The target is a TLDc domain-containing protein from Eumetazoa, possibly just one domain of it: MVGVTWRLAFSTTRHGSSLKALYRKLSGTDSPALIVIKDAIFGAFLSHPLRLSEAFYGTGETFLFMLHPRYKCFRWTGENSFFIKGDLDCFAVGGGSGHFGLWVDENLFLGRSSPCYTFNNCCLSETDDFRIMELEVWTFSN

The starting binder is a nanobody, numbered sequentially along its chain: QVQLQESGGGLVQAGGSLRLSCAASGNSFSIFVMGWYRQAPGKEREFVAAILFSGYASYADSVKGRFTISRDNAKNTVYLQMNSLKPEDTAVYYCASLFSGYWGQGTQVTVSS

Co-folded model of the target and the binder:
């Protein structure tokens, strides 16, 4: 990651709470992306930009993380390749058995987190269903 | 890799203050999320505070209003200002580069009653 520079590509506070706007802001880039959900900090590092897709995409460099109550980083288990999925009405990171590691609705307002086979994660949030206070997406540049 | 050097620990009376520092080396990815965690004898290491590269900070409920985390990105240094210290704050405090998984060696904070 030599020469990496962080850039805030999207935030719900600055750009509104729209998944379509988020997809647009990341279009035309091929940079990894970091999704940060506040107020308790948790989220996902994505190997590729979030985009509309017919299937899961990305690589095992994708991971989920949480900081509270303890630091945990959930890396690829090797059980499947369900890293990133972008739909019109939601996006997801991690999957298997009908559960998503991280799921966020089209208004970037409602989220869900459950254990999934991709990352063998725990629930990232205090409750399985959570309300998003703020969502940010950061990208890298060389 | 990432190198982390804590300083500023010590013995202080209840109600007092201390400021911890953590000098970090590493690229902007590895230091994007920096944190302070603490471990009291016989207990698991617990979250105290974290700060994003942007300066956005988050705190454990037990320290909100008393502790302030900050960072100086020009110096690659993270600080923890600890005010109104209580005996329950006694622990070894660890600085962490959370995305790299590296931890400092820790600095002891002891709060006497």
């Amino acid at each position: 990651m030599v020469g990496v520079t962080w850039r805030l590509a999207f935030s719900t506070t600055r750009h509104g709470s729209s998944l379509k706007a988020l997809y647009r802001k990341l279009s035309g880039t091929d940079s990894p992306a970091l999704i940060v959900i506040k107020d308790a900090i948790f989220g996902a590092f994505l190997s590729h930009p979030l985009r509309l897709s017919e299937a899961f995409y990305g690589t095992g460099e994708t991971f989920l993380f949480m900081l509270h109550p303890r630091y945990k980083c959930f890396r690829w288990t090797g059980e499947n390749s369900f890293f990133i999925k972008g739909d019109l009405d939601c996006f997801a990171v991690g999957g298997g058995s009908g559960h998503f590691g991280l799921w966020v609705d089209e208004n970037l307002f409602l989220g869900r987190s459950s254990p999934c086979y991709t990352f063998n994660n725990c629930c990232l949030s205090e409750t399985d269903d959570f309300r998003i206070m703020e969502l940010e997406v950061w990208t890298f540049s060389n | 890799q990432v190198q982390l050097q804590e300083s500023g620990g010590g013995l202080v009376q209840a109600g007092g203050s201390l400021r911890l520092s953590c000098a970090a080396s590493g690229n902007s990815f590895s230091i994007f999320v920096m944190g302070w965690y603490r471990q009291a004898p016989g207990k698991e290491r617990e979250f105290v505070a974290a700060i994003l590269f942007s300066g956005y900070a988050s705190y454990a409920d037990s320290v909100k209003g008393r502790f302030t985390i900050s960072r100086d990105n020009a110096k690659n240094t993270v600080y923890l200002q600890m005010n109104s210290l209580k005996p329950e704050d006694t622990a070894v405090y660890y600085c962490a580069s959370l995305f790299s998984g590296y931890w400092g060696q820790g600095t002891q904070v002891t709060v006497s009653s």

The site is mostly strands. On the target, Trp6, Leu34, Phe63, Phe65, Trp138 and Phe140 form a hydrophobic surface, Ile41 lies near the charged Lys38 and Asp39, and a loop carries Leu67 and Tyr71. The nanobody brings all three CDRs and some framework. All the structures and binding effects here, however plausible, come from computation and not from measurement.

Our first mutant combines S28G, L52G and L98F, one in each CDR, and ranks far lower than the start, our baseline. The original residues touch the target's Val4 and Trp6, Ile41, and Leu67 and Tyr71, respectively. The mutant has no reliable placement, so we cannot single out a cause, though glycines may loosen the loops.

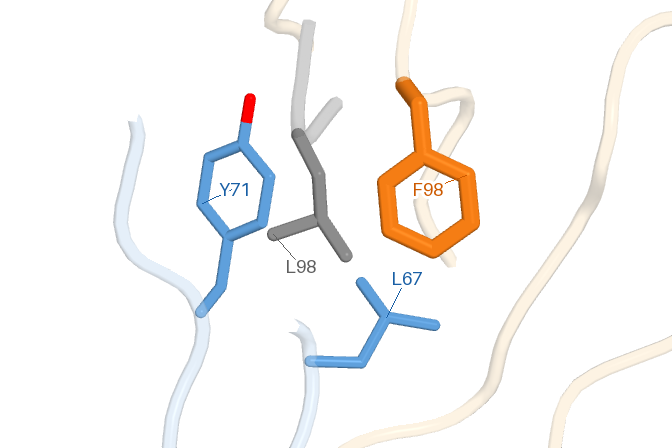
L98F beside target Leu67 and Tyr71, with the old side chain gray, the new one orange and target residues blue. In every panel, a dashed line is a polar contact in that particular model; the discussion ignores those that don't recur across predictions.

With N27M and F32L in CDR1, plus L98F, computed binding is about unchanged. Met27 reaches the target's Trp6, Leu32 keeps its predecessor's partners and adds Phe140, and Phe98 stays against Leu67 and Tyr71. Hydrogen bonds come and go, perhaps cancelling out, and we keep the baseline.

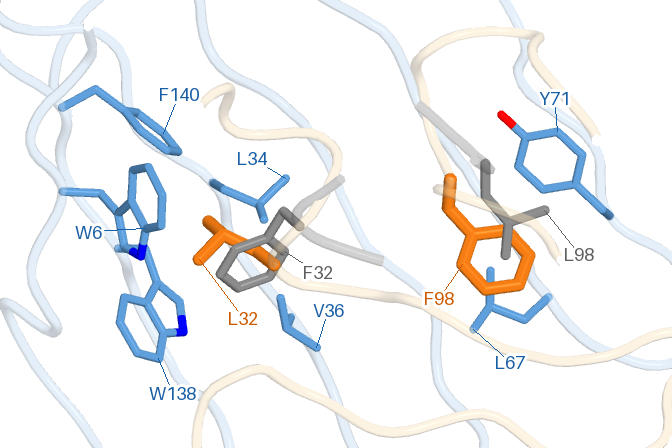
F32L and L98F with target Trp6, Leu34, Leu67, Tyr71 and Trp138.

L52F, in CDR2, is predicted to weaken binding. The ring adds the target's Val36 to its Ile41 contact, but the binder's Ser28, Val33 and Tyr56 all lose interactions. The extra bulk may unsettle the fit.

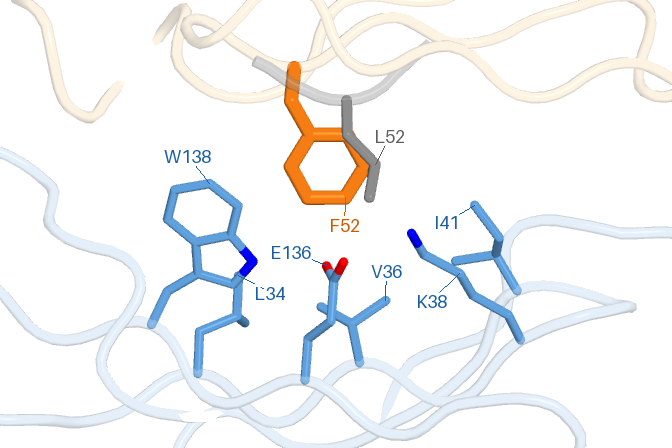
L52F near target Val36 and Ile41.

Next come F53V, S54W and L98I, and the mutant ranks lower. Val53 still meets the target's Trp6 and Trp54 extends to Val36 and Lys38, but Ile98 lets go of Leu67. The nanobody also moves, losing hydrogen bonds to the target backbone, which may outweigh the gains.

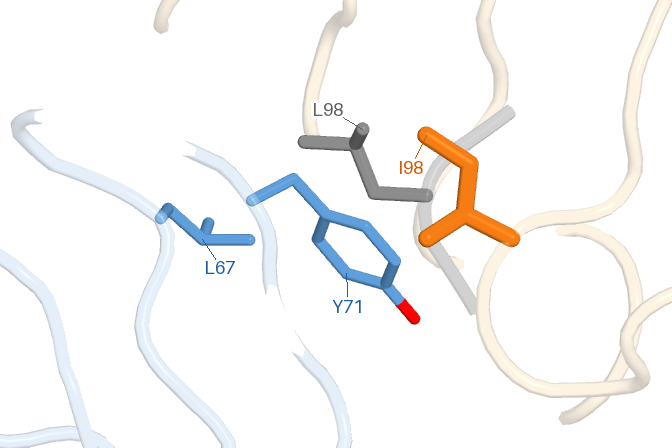
L98I with target Leu67 and Tyr71.

For V33R, S54T and Y56F together, the predicted effect is strongly negative. No dependable complex emerges. Arg33 puts a charge where valine met the target's Leu67, and Phe56 lacks the hydroxyl available to Asp39, but we cannot separate these changes.

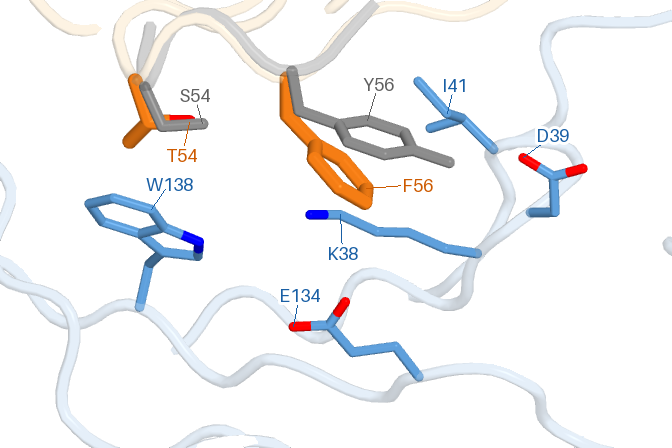
Y56F and S54T, laid onto the earlier design's pose, near target Lys38, Asp39 and Trp138.

Y56L, in CDR2, is predicted to strengthen binding. Leucine gives up the hydrogen bonds to the target's Asp39 while staying against Lys38 and Ile41. The nanobody resettles, bringing its Ser28 to target Phe140 and its Leu52 to Val36, and this new seating may explain the gain. This becomes the baseline.

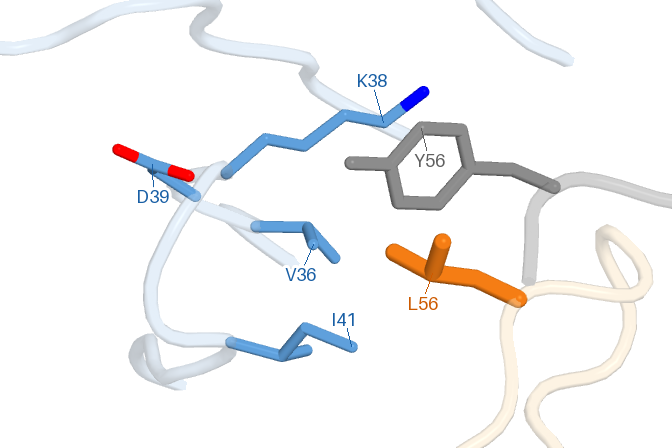
Y56L with target Lys38, Asp39 and Ile41.

Add V33L in CDR1, and computed binding goes down. Valine now only grazes the target's Leu67, while leucine rests against it. However, the binder moves, its Leu52 leaving that same residue and its Ser28 leaving Phe140, so the local gain seems to cost contact elsewhere.

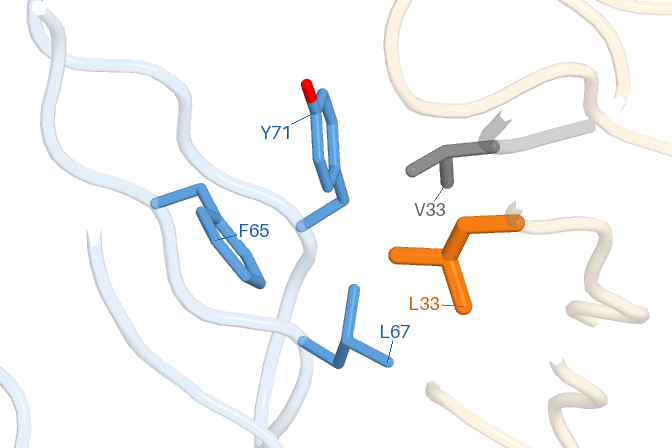
V33L near target Leu67 and Tyr71.

The CDR2 mutations F53I, L56I and A57S are predicted to diminish binding. Ile53 adds the target's Trp138, Ile56 keeps Lys38 and Ile41, and position 57 remains peripheral. The cost may lie with the binder's Ser28 and Ser58, which lose hydrogen bonds to the target backbone.

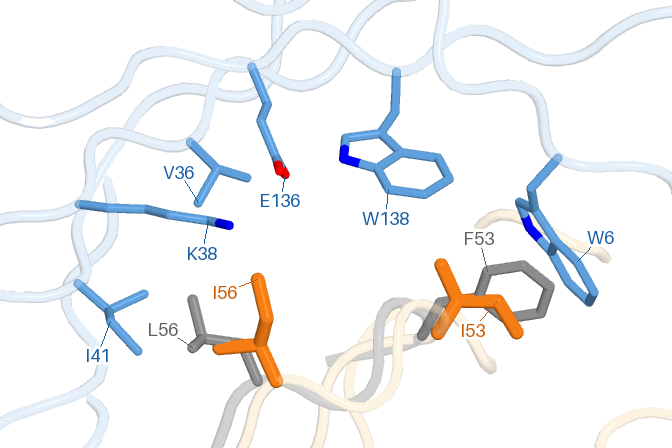
L56I and F53I with target Trp6, Lys38, Ile41 and Trp138.

S58K, also in CDR2, ranks lower. Serine hydrogen-bonds to the backbone of the target's Leu67, whereas lysine reaches over to Ile41 and the backbone of Asp39. With Leu67 released and no salt bridge formed, this looks like a poor trade in this setting.

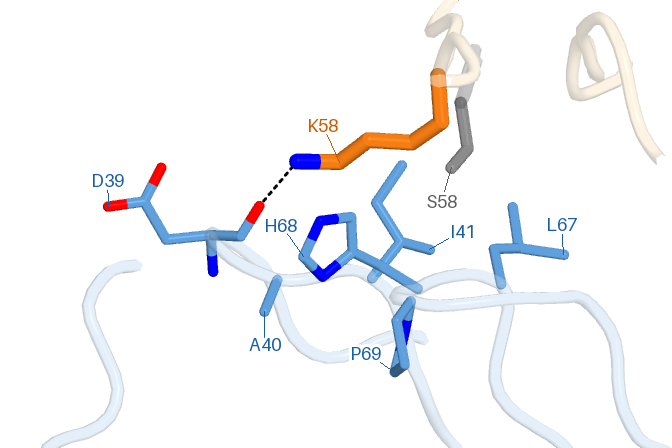
S58K with target Asp39, Ile41 and Leu67.

When L56T joins L98A and F99W in CDR3, computed binding goes down sharply. Thr56 hydrogen-bonds to the target's Lys38 but leaves Ile41, and Ala98 stays with Tyr71. Trp99 reaches Trp6 at the expense of packing against Phe65 and Tyr71. The nanobody is displaced, suggesting a poorer hydrophobic fit.

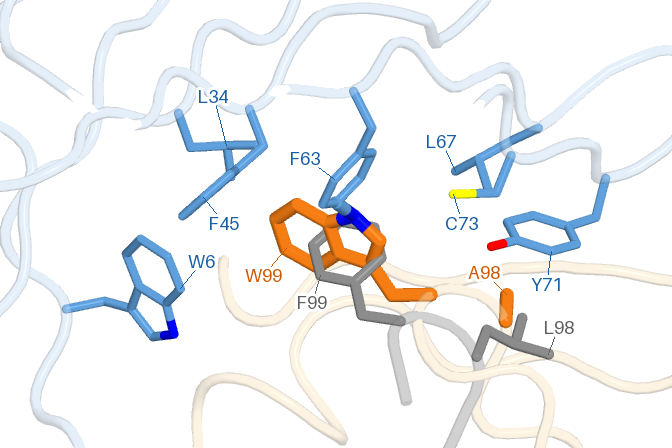
F99W and L98A near target Trp6, Leu34, Phe63 and Tyr71.

A mutant carrying F32N, L52F and S58V also ranks far lower. Asn32 keeps the target's Trp6 but loses Leu34 and Trp138, while Phe52 and Val58 both leave Leu67. A small polar residue on such a greasy surface is a likely culprit, though it is not tested alone.

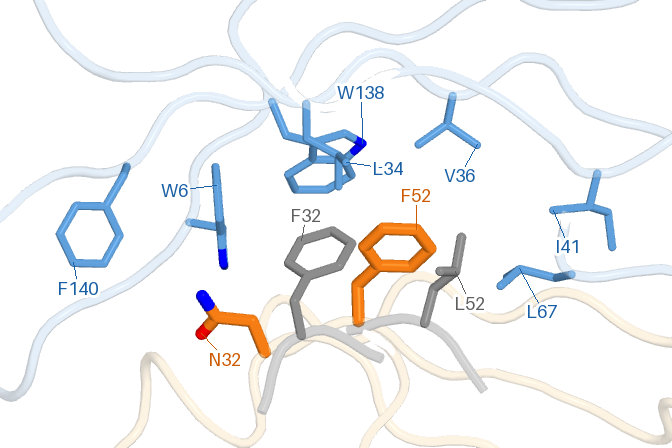
L52F and F32N with target Trp6, Leu34, Val36 and Trp138.

The predicted effect of L56A, Y59K and F99Y is negative. Ala56 no longer reaches the target's Lys38, and Lys59 finds no lasting partner. Tyr99 gains a hydrogen bond to Arg75 and abandons Leu34, Phe65 and Tyr71, perhaps because its hydroxyl favors more polar surroundings.

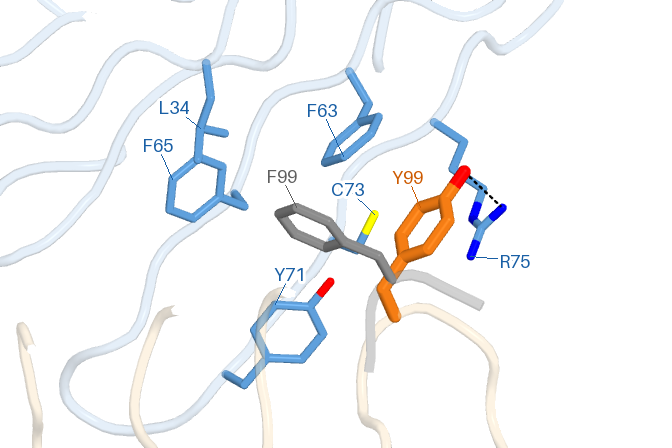
F99Y among target Leu34, Phe63, Phe65 and Arg75.

S28A, L52I and F53Y are predicted to boost binding greatly. Ala28 exchanges a hydrogen bond to the target's Val4 for nonpolar contact with Thr5 and Trp6, keeping its backbone bond to Trp6. Ile52 retains Val36 and Leu67, and Tyr53 now spans Trp6 and Trp138. Closer packing is a plausible explanation, with the credit undivided, and all three enter the baseline.

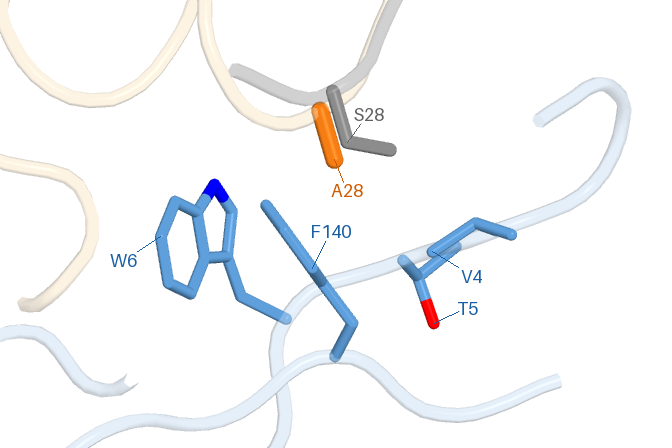
S28A with target Val4, Thr5, Trp6 and Phe140.

On that background, L56S is predicted to weaken binding. Serine hydrogen-bonds to the target's Lys38 instead of lying against it, and the binder's Ile52 loses Val36. A longer side chain seems more useful here than that bond.

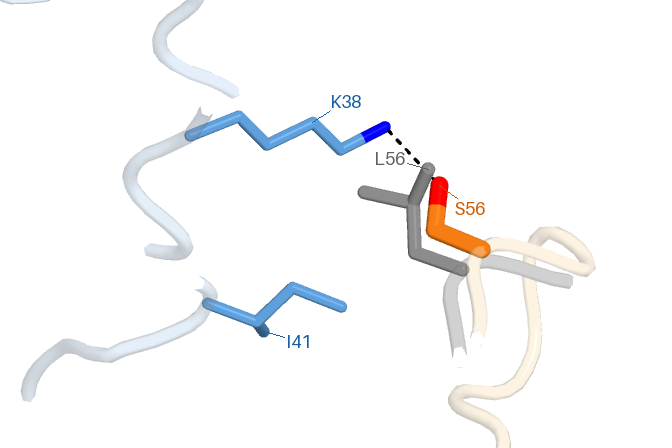
L56S with target Lys38 and Ile41.

Now take V33L, L56Y and S58K together, and computed binding goes up. Leu33 touches the target's Tyr71 but not Leu67, and Tyr56 regains a bond to the Asp39 backbone. This time Lys58 forms a salt bridge with Asp39 while also contacting Ile41 and Leu67. Each of these residues fared worse than its alternative in an earlier comparison, so context apparently matters. We carry all three forward.

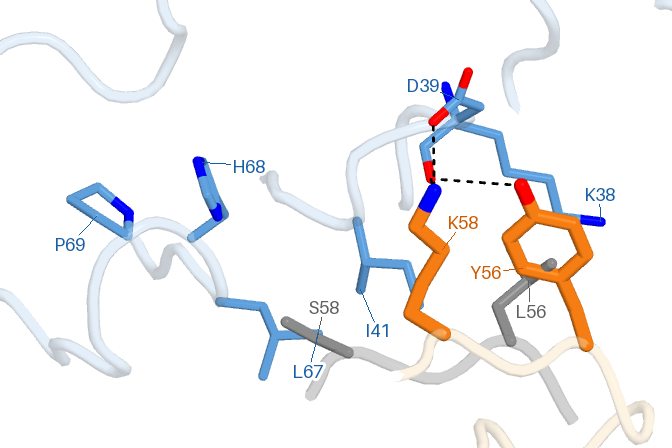
S58K and L56Y with target Lys38, Asp39, Ile41 and Leu67.

L33F leaves the ranking about level, so leucine stays. The ring adds the target's Ile41, Phe65 and Leu67 to Tyr71, and the contacts do not explain why this brings no benefit.

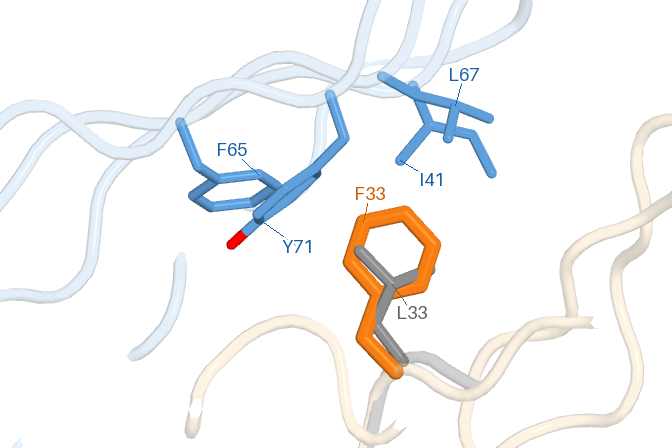
L33F with target Ile41, Phe65, Leu67 and Tyr71.

F32I is predicted to diminish binding severely. Isoleucine keeps the target's Trp6, Leu34 and Trp138 but loses Val36, and the binder's Ala28 stops packing against Thr5, Trp6 and Phe140. Since leucine was tolerated in an earlier combination, branching close to the backbone may be what disturbs CDR1.

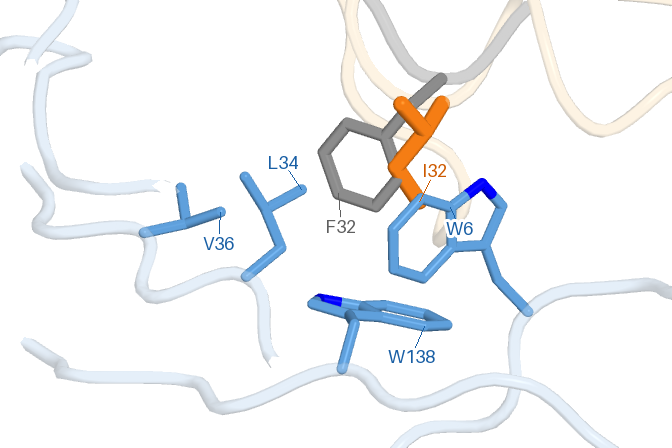
F32I with target Trp6, Leu34, Val36 and Trp138.

The best design therefore carries S28A, V33L, L52I, F53Y and S58K, with Tyr56 restored. It ranks far higher than the start, and its interface is modelled with confidence.

Here is its sequence: QVQLQESGGGLVQAGGSLRLSCAASGNAFSIFLMGWYRQAPGKEREFVAAIIYSGYAKYADSVKGRFTISRDNAKNTVYLQMNSLKPEDTAVYYCASLFSGYWGQGTQVTVSS

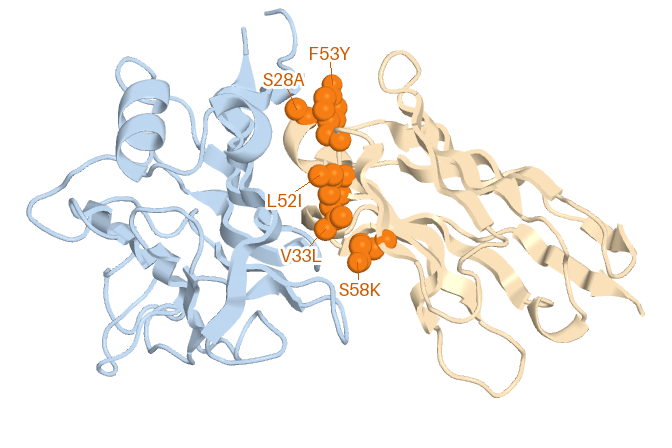
The final complex, with the target pale blue, the binder pale orange and side chains that differ from the start as orange spheres.

So what does this target want? The predictions favor broad hydrophobic coverage. The binder's Phe32 covers target Trp6, Leu34, Val36 and Trp138, its Phe29 and Phe99 meet the surface around Phe63, and its Leu33 and Leu98 hold Tyr71. The favored combination also has a small Ala28 beside target Trp6, an aliphatic Ile52 against Ile41, and an aromatic Tyr53 across both tryptophans. At the charged edge, binder position 56 does best with leucine or tyrosine along target Lys38, and Lys58 appears in the best design alongside Tyr56, paired with target Asp39.

The predictions argue against isoleucine at binder position 32, phenylalanine at 52 and serine at 56. Less certainly, since they come only in combinations, they disfavor asparagine at 32, arginine at 33, glycines at 28 and 52, and tyrosine or tryptophan at 99. Above all, they favor side chains that add contact without pulling the rest of the nanobody away from the target.